User: The target is a bacterial helix-turn-helix transcriptional regulator.

Target sequence: MVEKIFRSQCPISSGLDLFGDKWSLLIVRDLLYHSERTFKDFSQSSENISSARLADRLSKLEKSGFLTKSKHPTNKKVFLYHLTQKGRDLAPILAEFVCWSNKYLNDHISEESKLFAEQLKDNREQVLSKYQNP

Starting antibody Fv, with the heavy chain (HC) and light chain (LC) each numbered sequentially: VH: QVQLVQSGAEVKKPGASVKVSCKGSGYNFVLYDIHWVRQAPGQRLEWIGEIDPLMIIKKYNQKFKGRVTLTVDISASTAYMELSSLRSEDTAVYYCARQENRGILAIWGQGTLVTVSS VL: DVVMTQSPLSLPVTPGEPASISCRSSQSLLYPDGYNYLNWYLQKPGQSPQLLIYGASNRASGVPDRFSGSGSGTDFTLKISRVEAEDVGVYYCMQRTLNSVTFGQGTKVEIK

Backbone model:
Amino acid sequence: MVEKIFRSQCPISSGLDLFGDKWSLLIVRDLLYHSERTFKDFSQSSENISSARLADRLSKLEKSGFLTKSKHPTNKKVFLYHLTQKGRDLAPILAEFVCWSNKYLNDHISEESKLFAEQLKDNREQVLSKYQNP
Amino acid sequence: QVQLVQSGAEVKKPGASVKVSCKGSGYNFVLYDIHWVRQAPGQRLEWIGEIDPLMIIKKYNQKFKGRVTLTVDISASTAYMELSSLRSEDTAVYYCARQENRGILAIWGQGTLVTVSS
Amino acid sequence: DVVMTQSPLSLPVTPGEPASISCRSSQSLLYPDGYNYLNWYLQKPGQSPQLLIYGASNRASGVPDRFSGSGSGTDFTLKISRVEAEDVGVYYCMQRTLNSVTFGQGTKVEIK
């Protein structure tokens, strides 16, 4: 049985209860970009998530239906992670982070991120389709 | 209208490097991954790697580990494949191809013959 | 690595007769989204590969209906119901999954 994890019936609050921590959407980001990642791949991200926190987040995202894992075809001690469609449908939410950050944190974000934000602004449907429906 | 046009044939000596270009036209270049595939004389098609021009995410066939570099010049709508430490076994026609949804390679360049001889 | 194995490797045919090409993958290409990541290409003499079939069974735009694909998982078949002279060339199956692409050995179809 899934334990009660929702603080209210508010849809914003309910989304935050599932993926509103500092790490869950970054895990989703990496899988949207790379299609499939190992635990080691996630641990090498520039945001420096600890191994214990990463393991906890991957487990919770799997239980909530955002991602699945399978054994690596040549190394059975390694799991390969990839998004479900439910997980890929977080792409529009990540896109809004990009657009907001491009507008209000422009001095901080990379030039590559600004190009991505421009494509989201000018070609939103095509950009989202690339990641939501690969 | 959508097309990929590659640079011309190259002759190289063993140990040299080669850089093949692939210019896309008729579409928004940054929205589609570019793949590189080669074919040695009488051999099957062999995947080299791919690059996402928007996010600069690269994937490589492990066989070419450390010898291949994929890059893009977005302003020129051009992808590049550089292969270093060339050997005679690298003699092949090198193709670029544009990825569609679900990894489909529908649009191919005309190919670039690279000959490596002593 | 995913290994793709085609048979036959050489297929002489008489014009107007059917042809069939088999492709086997060392791993299932049917992914949880329900899609088979298996494509078929024709490389005519002196040309770049051209897409014939995607997703195991879907004809690409402009491909005549004499070409058909079937199969799922690890075993796939390309059929040409009536071979024409313009169909000569080398046929490749290709897997395109998560982080890799692998081609079969090719099947050379020629007019007998």

Reply: All structures and binding effects here are computed, and would need experiments to confirm them.

User: HC Leu54, in CDR-H2, rests against the target's Leu115, Phe116 and Gln119. How would glycine in place of Leu54 change the interaction?

Reply: It is predicted to weaken it, so the starting design remains the baseline. The mutant has no reliable pose from which to read contacts. Glycine has no side chain, so it probably leaves the hydrophobic patch on this target helix uncovered.

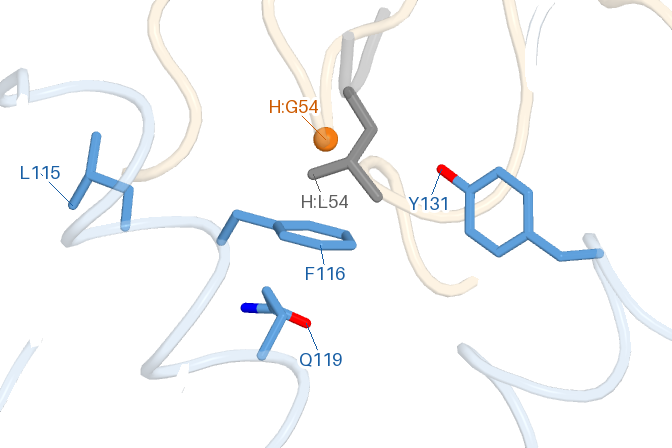
Glycine in place of HC Leu54, with the old residue in gray, the new in orange, and target Leu115, Phe116, Gln119 and Tyr131 in blue. These views use one predicted model apiece and draw its polar contacts as dashes; the text follows the consensus of the predictions, so the two can differ.

User: HC Tyr32 hydrogen-bonds to target Gln126, and HC Asp52 forms a salt bridge with target Lys130. Does aspartate in place of Tyr32, with phenylalanine in place of Asp52, reduce binding?

Reply: Yes, it reduces predicted binding, and the baseline stays. How this mutant sits is uncertain. Phenylalanine cannot supply a countercharge for the lysine, and aspartate may be too short to reach the glutamine, but their effects cannot be separated.

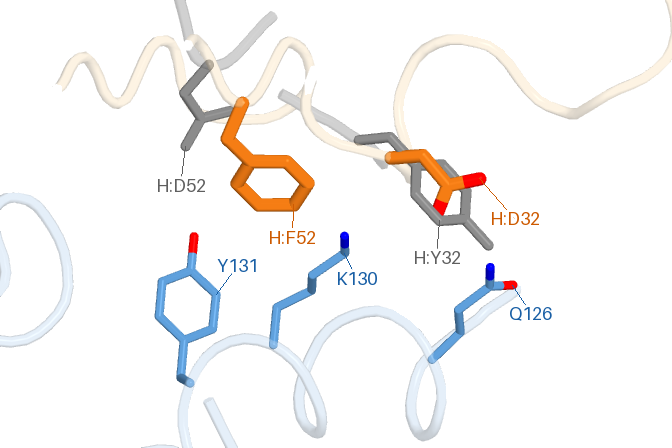
Aspartate in place of HC Tyr32 and phenylalanine in place of HC Asp52, with target Gln126, Lys130 and Tyr131.

User: Consider glutamate in place of HC Tyr32, the partner of target Gln126, plus lysine in place of LC Leu98, which grazes target Ser35. In which direction does binding move?

Reply: Downward: modelled binding deteriorates, and neither edit is kept. No dependable pose emerges. Both mutants with an acid at HC position 32 fare worse, which suggests the tyrosine is useful, though each has a second edit that could be responsible.

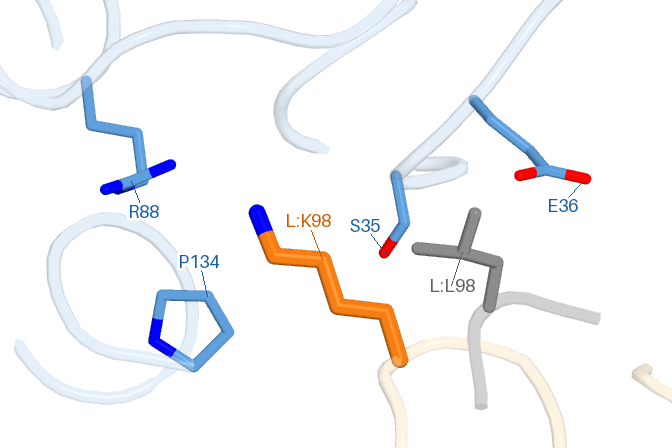
Lysine in place of LC Leu98, with target Ser35, Glu36, Arg88 and Pro134.

User: HC Met55 lies against target Tyr33 and Phe116. With isoleucine in place of Met55, is the mutant expected to keep, gain or lose binding?

Reply: It is expected to gain binding, and it becomes the baseline. Isoleucine keeps both contacts and adds target Tyr131. Its branched, less flexible side chain probably fits more snugly among the three aromatic rings.

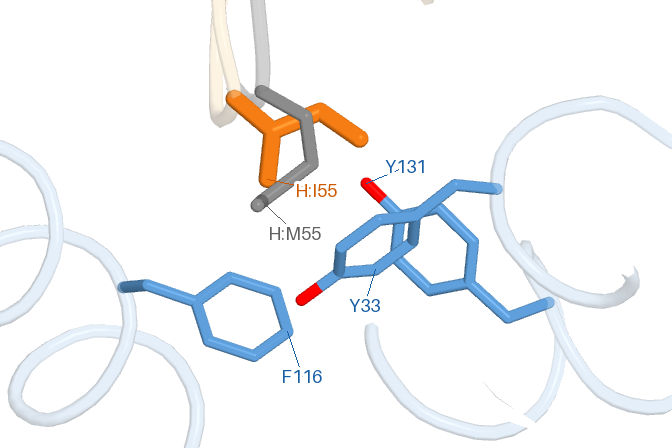
Isoleucine in place of HC Met55, with target Tyr33, Phe116 and Tyr131.

User: HC Leu31, in CDR-H1, touches target Gln119, Asn123 and Gln126. Does tyrosine in place of Leu31 give the target a stronger partner than the baseline?

Reply: No, a far weaker one is predicted, so leucine stays. The mutant cannot be placed on the target with confidence. A plausible reading is that leucine lies close along these polar side chains, leaving too little room for a long, rigid aromatic group.

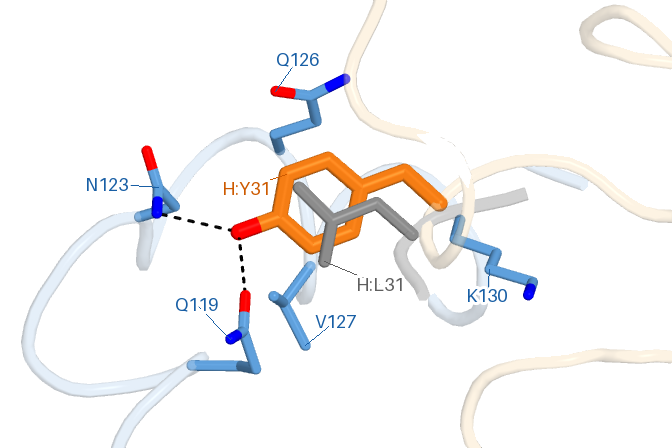
Tyrosine in place of HC Leu31, with target Gln119, Asn123, Gln126, Val127 and Lys130.

User: HC Ile56, in CDR-H2, makes no lasting contact with the target. How would you describe the impact of asparagine in place of Ile56?

Reply: Positive, by prediction, so Asn56 joins Ile55 in the baseline HC. Asparagine makes no lasting contact either, so the contacts do not explain the gain. A polar residue may better suit the loop's shape or its exposure to water.

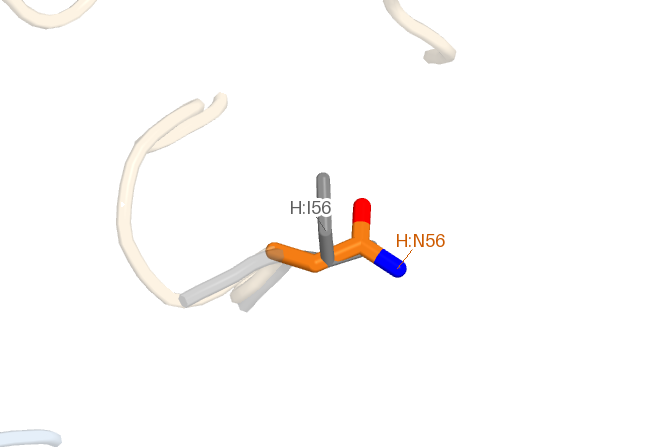
Asparagine in place of HC Ile56, with no target residue near enough to show.

User: HC Asp33 forms a salt bridge with target Lys130, and HC Ile55 meets target Tyr33, Phe116 and Tyr131. How would asparagine in place of Asp33, with proline in place of Ile55, change the interaction?

Reply: Its predicted strength would stay about the same, and the baseline is unchanged. HC Asn33 only brushes Lys130, and HC Pro55 retains just target Tyr33. HC Asp52 loses a hydrogen bond to target Tyr131, HC Leu54 trades target Gln119 and Val127 for Glu112, and HC Tyr32 gains packing against target Gln126. The new contacts may make up for the lost ones, or one edit may offset the other.

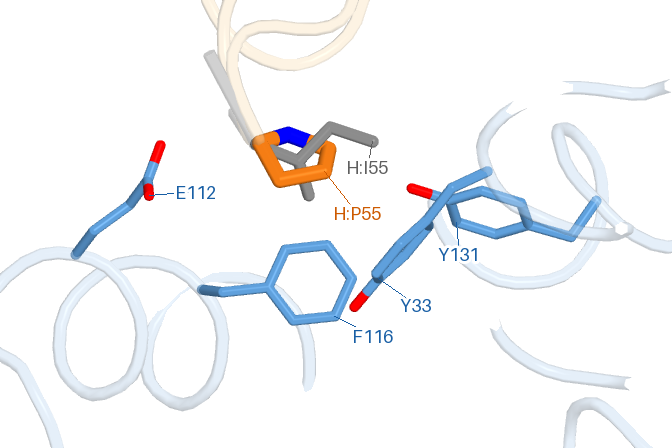
Proline in place of HC Ile55, with target Tyr33, Glu112, Phe116 and Tyr131.

User: HC Ile55 touches those same three target rings, while LC Val101 has no consistent target contact. Does methionine in place of Ile55, with isoleucine in place of Val101, reduce binding?

Reply: Yes, computed binding falls, and both edits are dropped. HC Met55 keeps target Tyr33 and Phe116 but misses Tyr131, and LC Ile101 gains no consistent contact. HC Leu54 also loses target Val127, although HC Tyr32 now leans on target Gln126 and HC Arg102 forms a backbone-to-backbone hydrogen bond with target Asn133. Given the earlier comparison at HC position 55 alone, methionine is the likelier cause, but the LC edit may contribute.

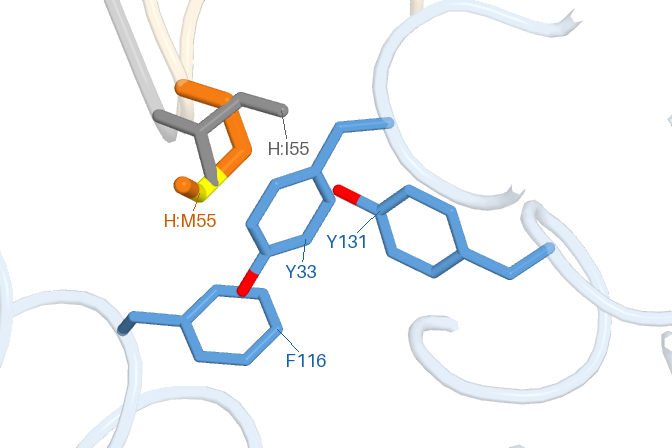
Methionine in place of HC Ile55, with target Tyr33, Phe116 and Tyr131.

User: In the baseline, HC Leu54 nestles among target Leu115, Phe116, Gln119 and Val127. For tyrosine in place of Leu54, which way does binding go?

Reply: Sharply downward in the prediction, so leucine is retained. There is no trustworthy pose to inspect. Since glycine also fares worse, the site seems to call for a medium-sized hydrophobic side chain: glycine would underfill it, while tyrosine may crowd it or bury a hydroxyl without a partner.

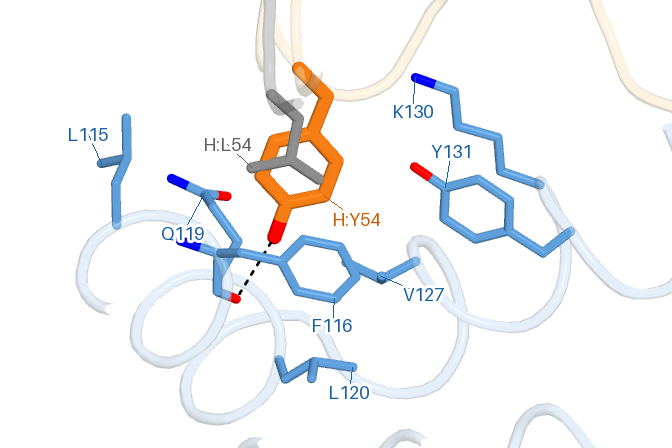
Tyrosine in place of HC Leu54, with target residues including Leu115, Phe116, Gln119 and Val127.

User: HC Ile104, in CDR-H3, has no persistent contact with the target. With threonine in place of Ile104, should the mutant keep, gain or lose binding?

Reply: It is expected to keep it, and the baseline stays as it is. Threonine does not engage the target either, which probably explains why the added polarity matters little.

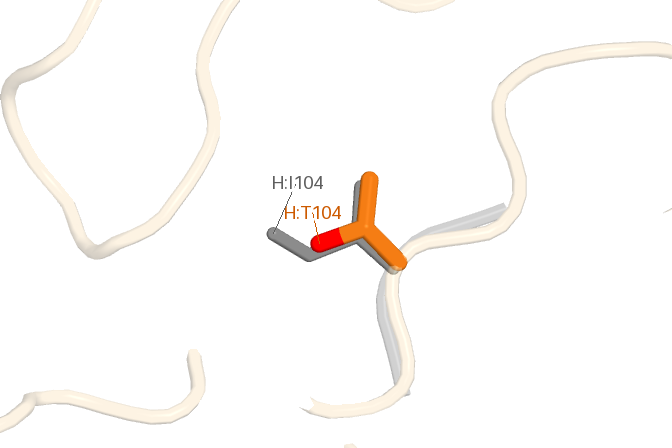
Threonine in place of HC Ile104, with no target residue close enough to draw.

User: Take tyrosine in place of HC Leu54, which contacts target Leu115, Phe116, Gln119 and Val127, together with tyrosine in place of HC Asn101, which skims target Ser129. Is that a stronger partner than the baseline?

Reply: No, it is modelled as a much weaker one, and is set aside. Its placement is unresolved. Tyrosine at HC position 54 already causes a large predicted loss alone, so it could account for this result, and the second tyrosine does not rescue it.

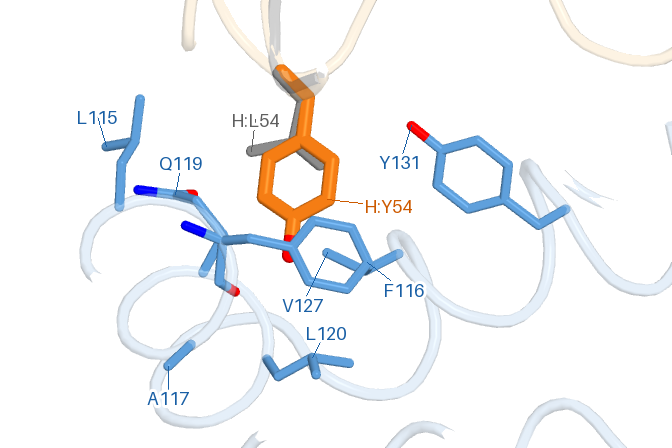
Tyrosine in place of HC Leu54, overlaid on the earlier design's pose, with target residues including Leu115, Phe116, Gln119 and Val127.

User: LC Tyr37, in CDR-L1, lightly touches target Pro134. What is the impact of isoleucine in place of Tyr37, combined with tyrosine in place of HC Leu54 at that same patch around target Phe116?

Reply: Strongly negative, the predictions say, and the baseline holds. Again no pose is convincing. All three mutants carrying HC Tyr54 fare far worse, so this one reveals little about the LC isoleucine itself.

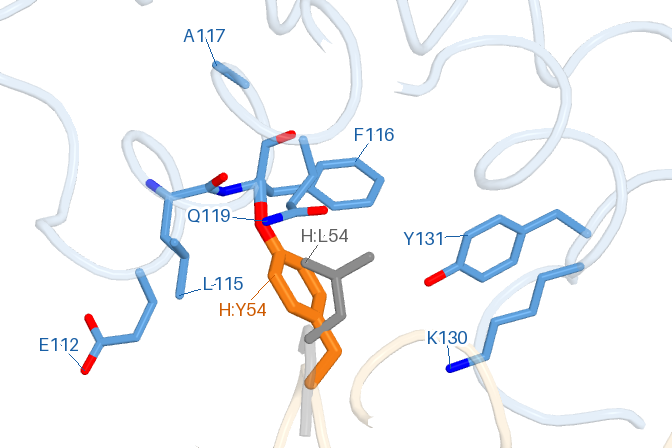
Tyrosine in place of HC Leu54, with target residues including Glu112, Leu115, Phe116 and Gln119.

User: LC Leu98, in CDR-L3, now sits against target Ser35. How would isoleucine in place of Leu98 change the interaction?

Reply: It is predicted to make little difference, so leucine remains. Isoleucine touches the same serine, suggesting that this contact with a target loop tolerates a change in branching.

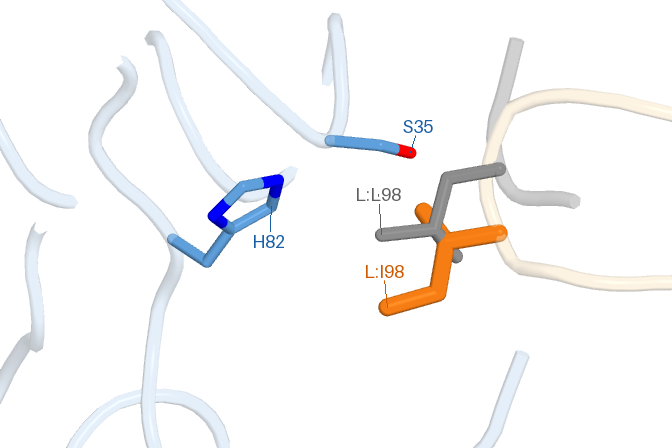
Isoleucine in place of LC Leu98, with target Ser35 and His82.

User: HC Asp33 has its salt bridge to target Lys130, and HC Asn101 just reaches target Ser129. Does asparagine in place of Asp33, with lysine in place of Asn101, reduce binding?

Reply: No, it increases predicted binding, and both edits enter the baseline. HC Asn33 hydrogen-bonds to Lys130, while HC Lys101 has no stable target contact. With HC Asp52 available to balance the charge of Lys130, a neutral partner may be enough, and cheaper to bury than a second carboxylate. That would fit the even result when Asn33 accompanies HC Pro55, but neither of the present edits appears alone, so the gain belongs to the pair.

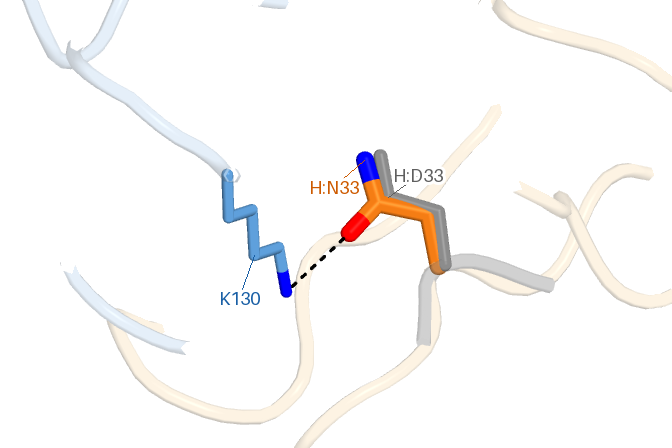
Asparagine in place of HC Asp33, with target Lys130.

User: In this baseline, LC Tyr37 hydrogen-bonds to the backbone of target Pro134. For arginine in place of Tyr37, what is the direction of any change?

Reply: Upward: computed binding improves, and the edit is kept. Arginine bonds to the same backbone, so the contacts alone do not explain the gain. Pro134 ends the target sequence, and a positive side chain may suit its terminal carboxylate, an advantage that might vanish if the natural chain continues further.

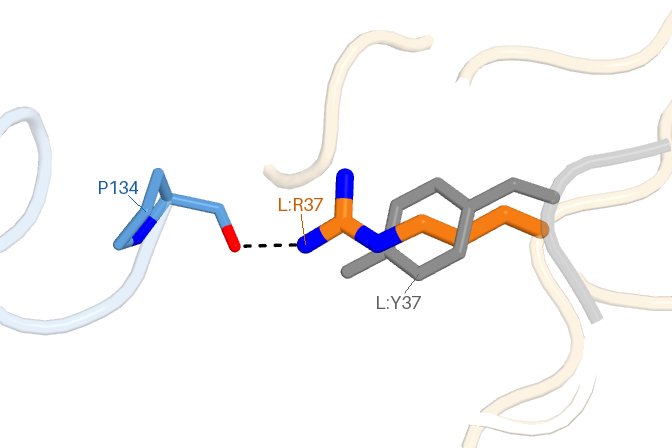
Arginine in place of LC Tyr37, with target Pro134.

User: Which design comes out best overall?

Reply: That latest baseline, which has a confidently modelled interface and is predicted to bind far better than the start. It carries HC Asn33, Ile55, Asn56 and Lys101, together with LC Arg37.

Its sequence: VH: QVQLVQSGAEVKKPGASVKVSCKGSGYNFVLYNIHWVRQAPGQRLEWIGEIDPLINIKKYNQKFKGRVTLTVDISASTAYMELSSLRSEDTAVYYCARQEKRGILAIWGQGTLVTVSS VL: DVVMTQSPLSLPVTPGEPASISCRSSQSLLYPDGYNRLNWYLQKPGQSPQLLIYGASNRASGVPDRFSGSGSGTDFTLKISRVEAEDVGVYYCMQRTLNSVTFGQGTKVEIK

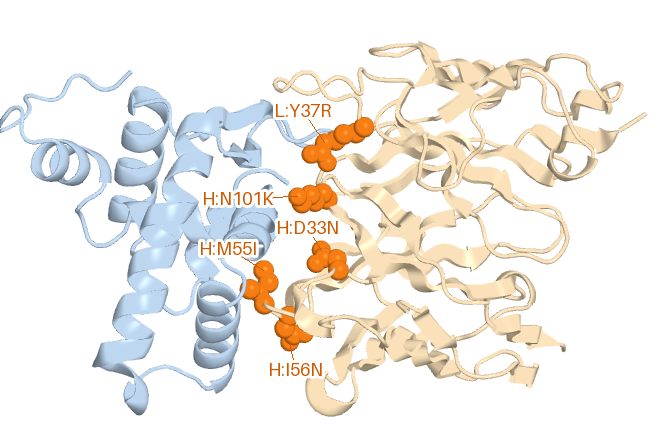
The whole final complex, with the target in pale blue, the binder in pale orange and side chains that differ from the start as orange spheres.

User: What does this target want from a binder?

Reply: The predictions favor medium-sized aliphatic side chains in CDR-H2: HC Leu54 against target Phe116, Gln119 and Val127, and HC Ile55 among target Tyr33, Phe116 and Tyr131. They likewise favor HC Leu31 along target Gln119, Asn123 and Gln126.

Around that core they favor polar partners. HC Asp52 pairs with target Lys130 and hydrogen-bonds to Tyr131, HC Tyr32 bonds to target Gln126, and LC Arg37 meets the backbone of target Pro134. HC Asn33, also bonded to Lys130, is favored in combination with HC Lys101, and HC Asn56 helps without a steady contact. HC Asn28, Val30, Ile57 and Lys59 and LC Asn99 also touch the target, but no mutant probes their preferences.

Above all, the predictions argue against tyrosine at HC position 31 or 54. They also disfavor glycine at HC 54, methionine at HC 55 and, on the evidence of paired edits only, an acid at HC 32, phenylalanine at HC 52 or lysine at LC 98.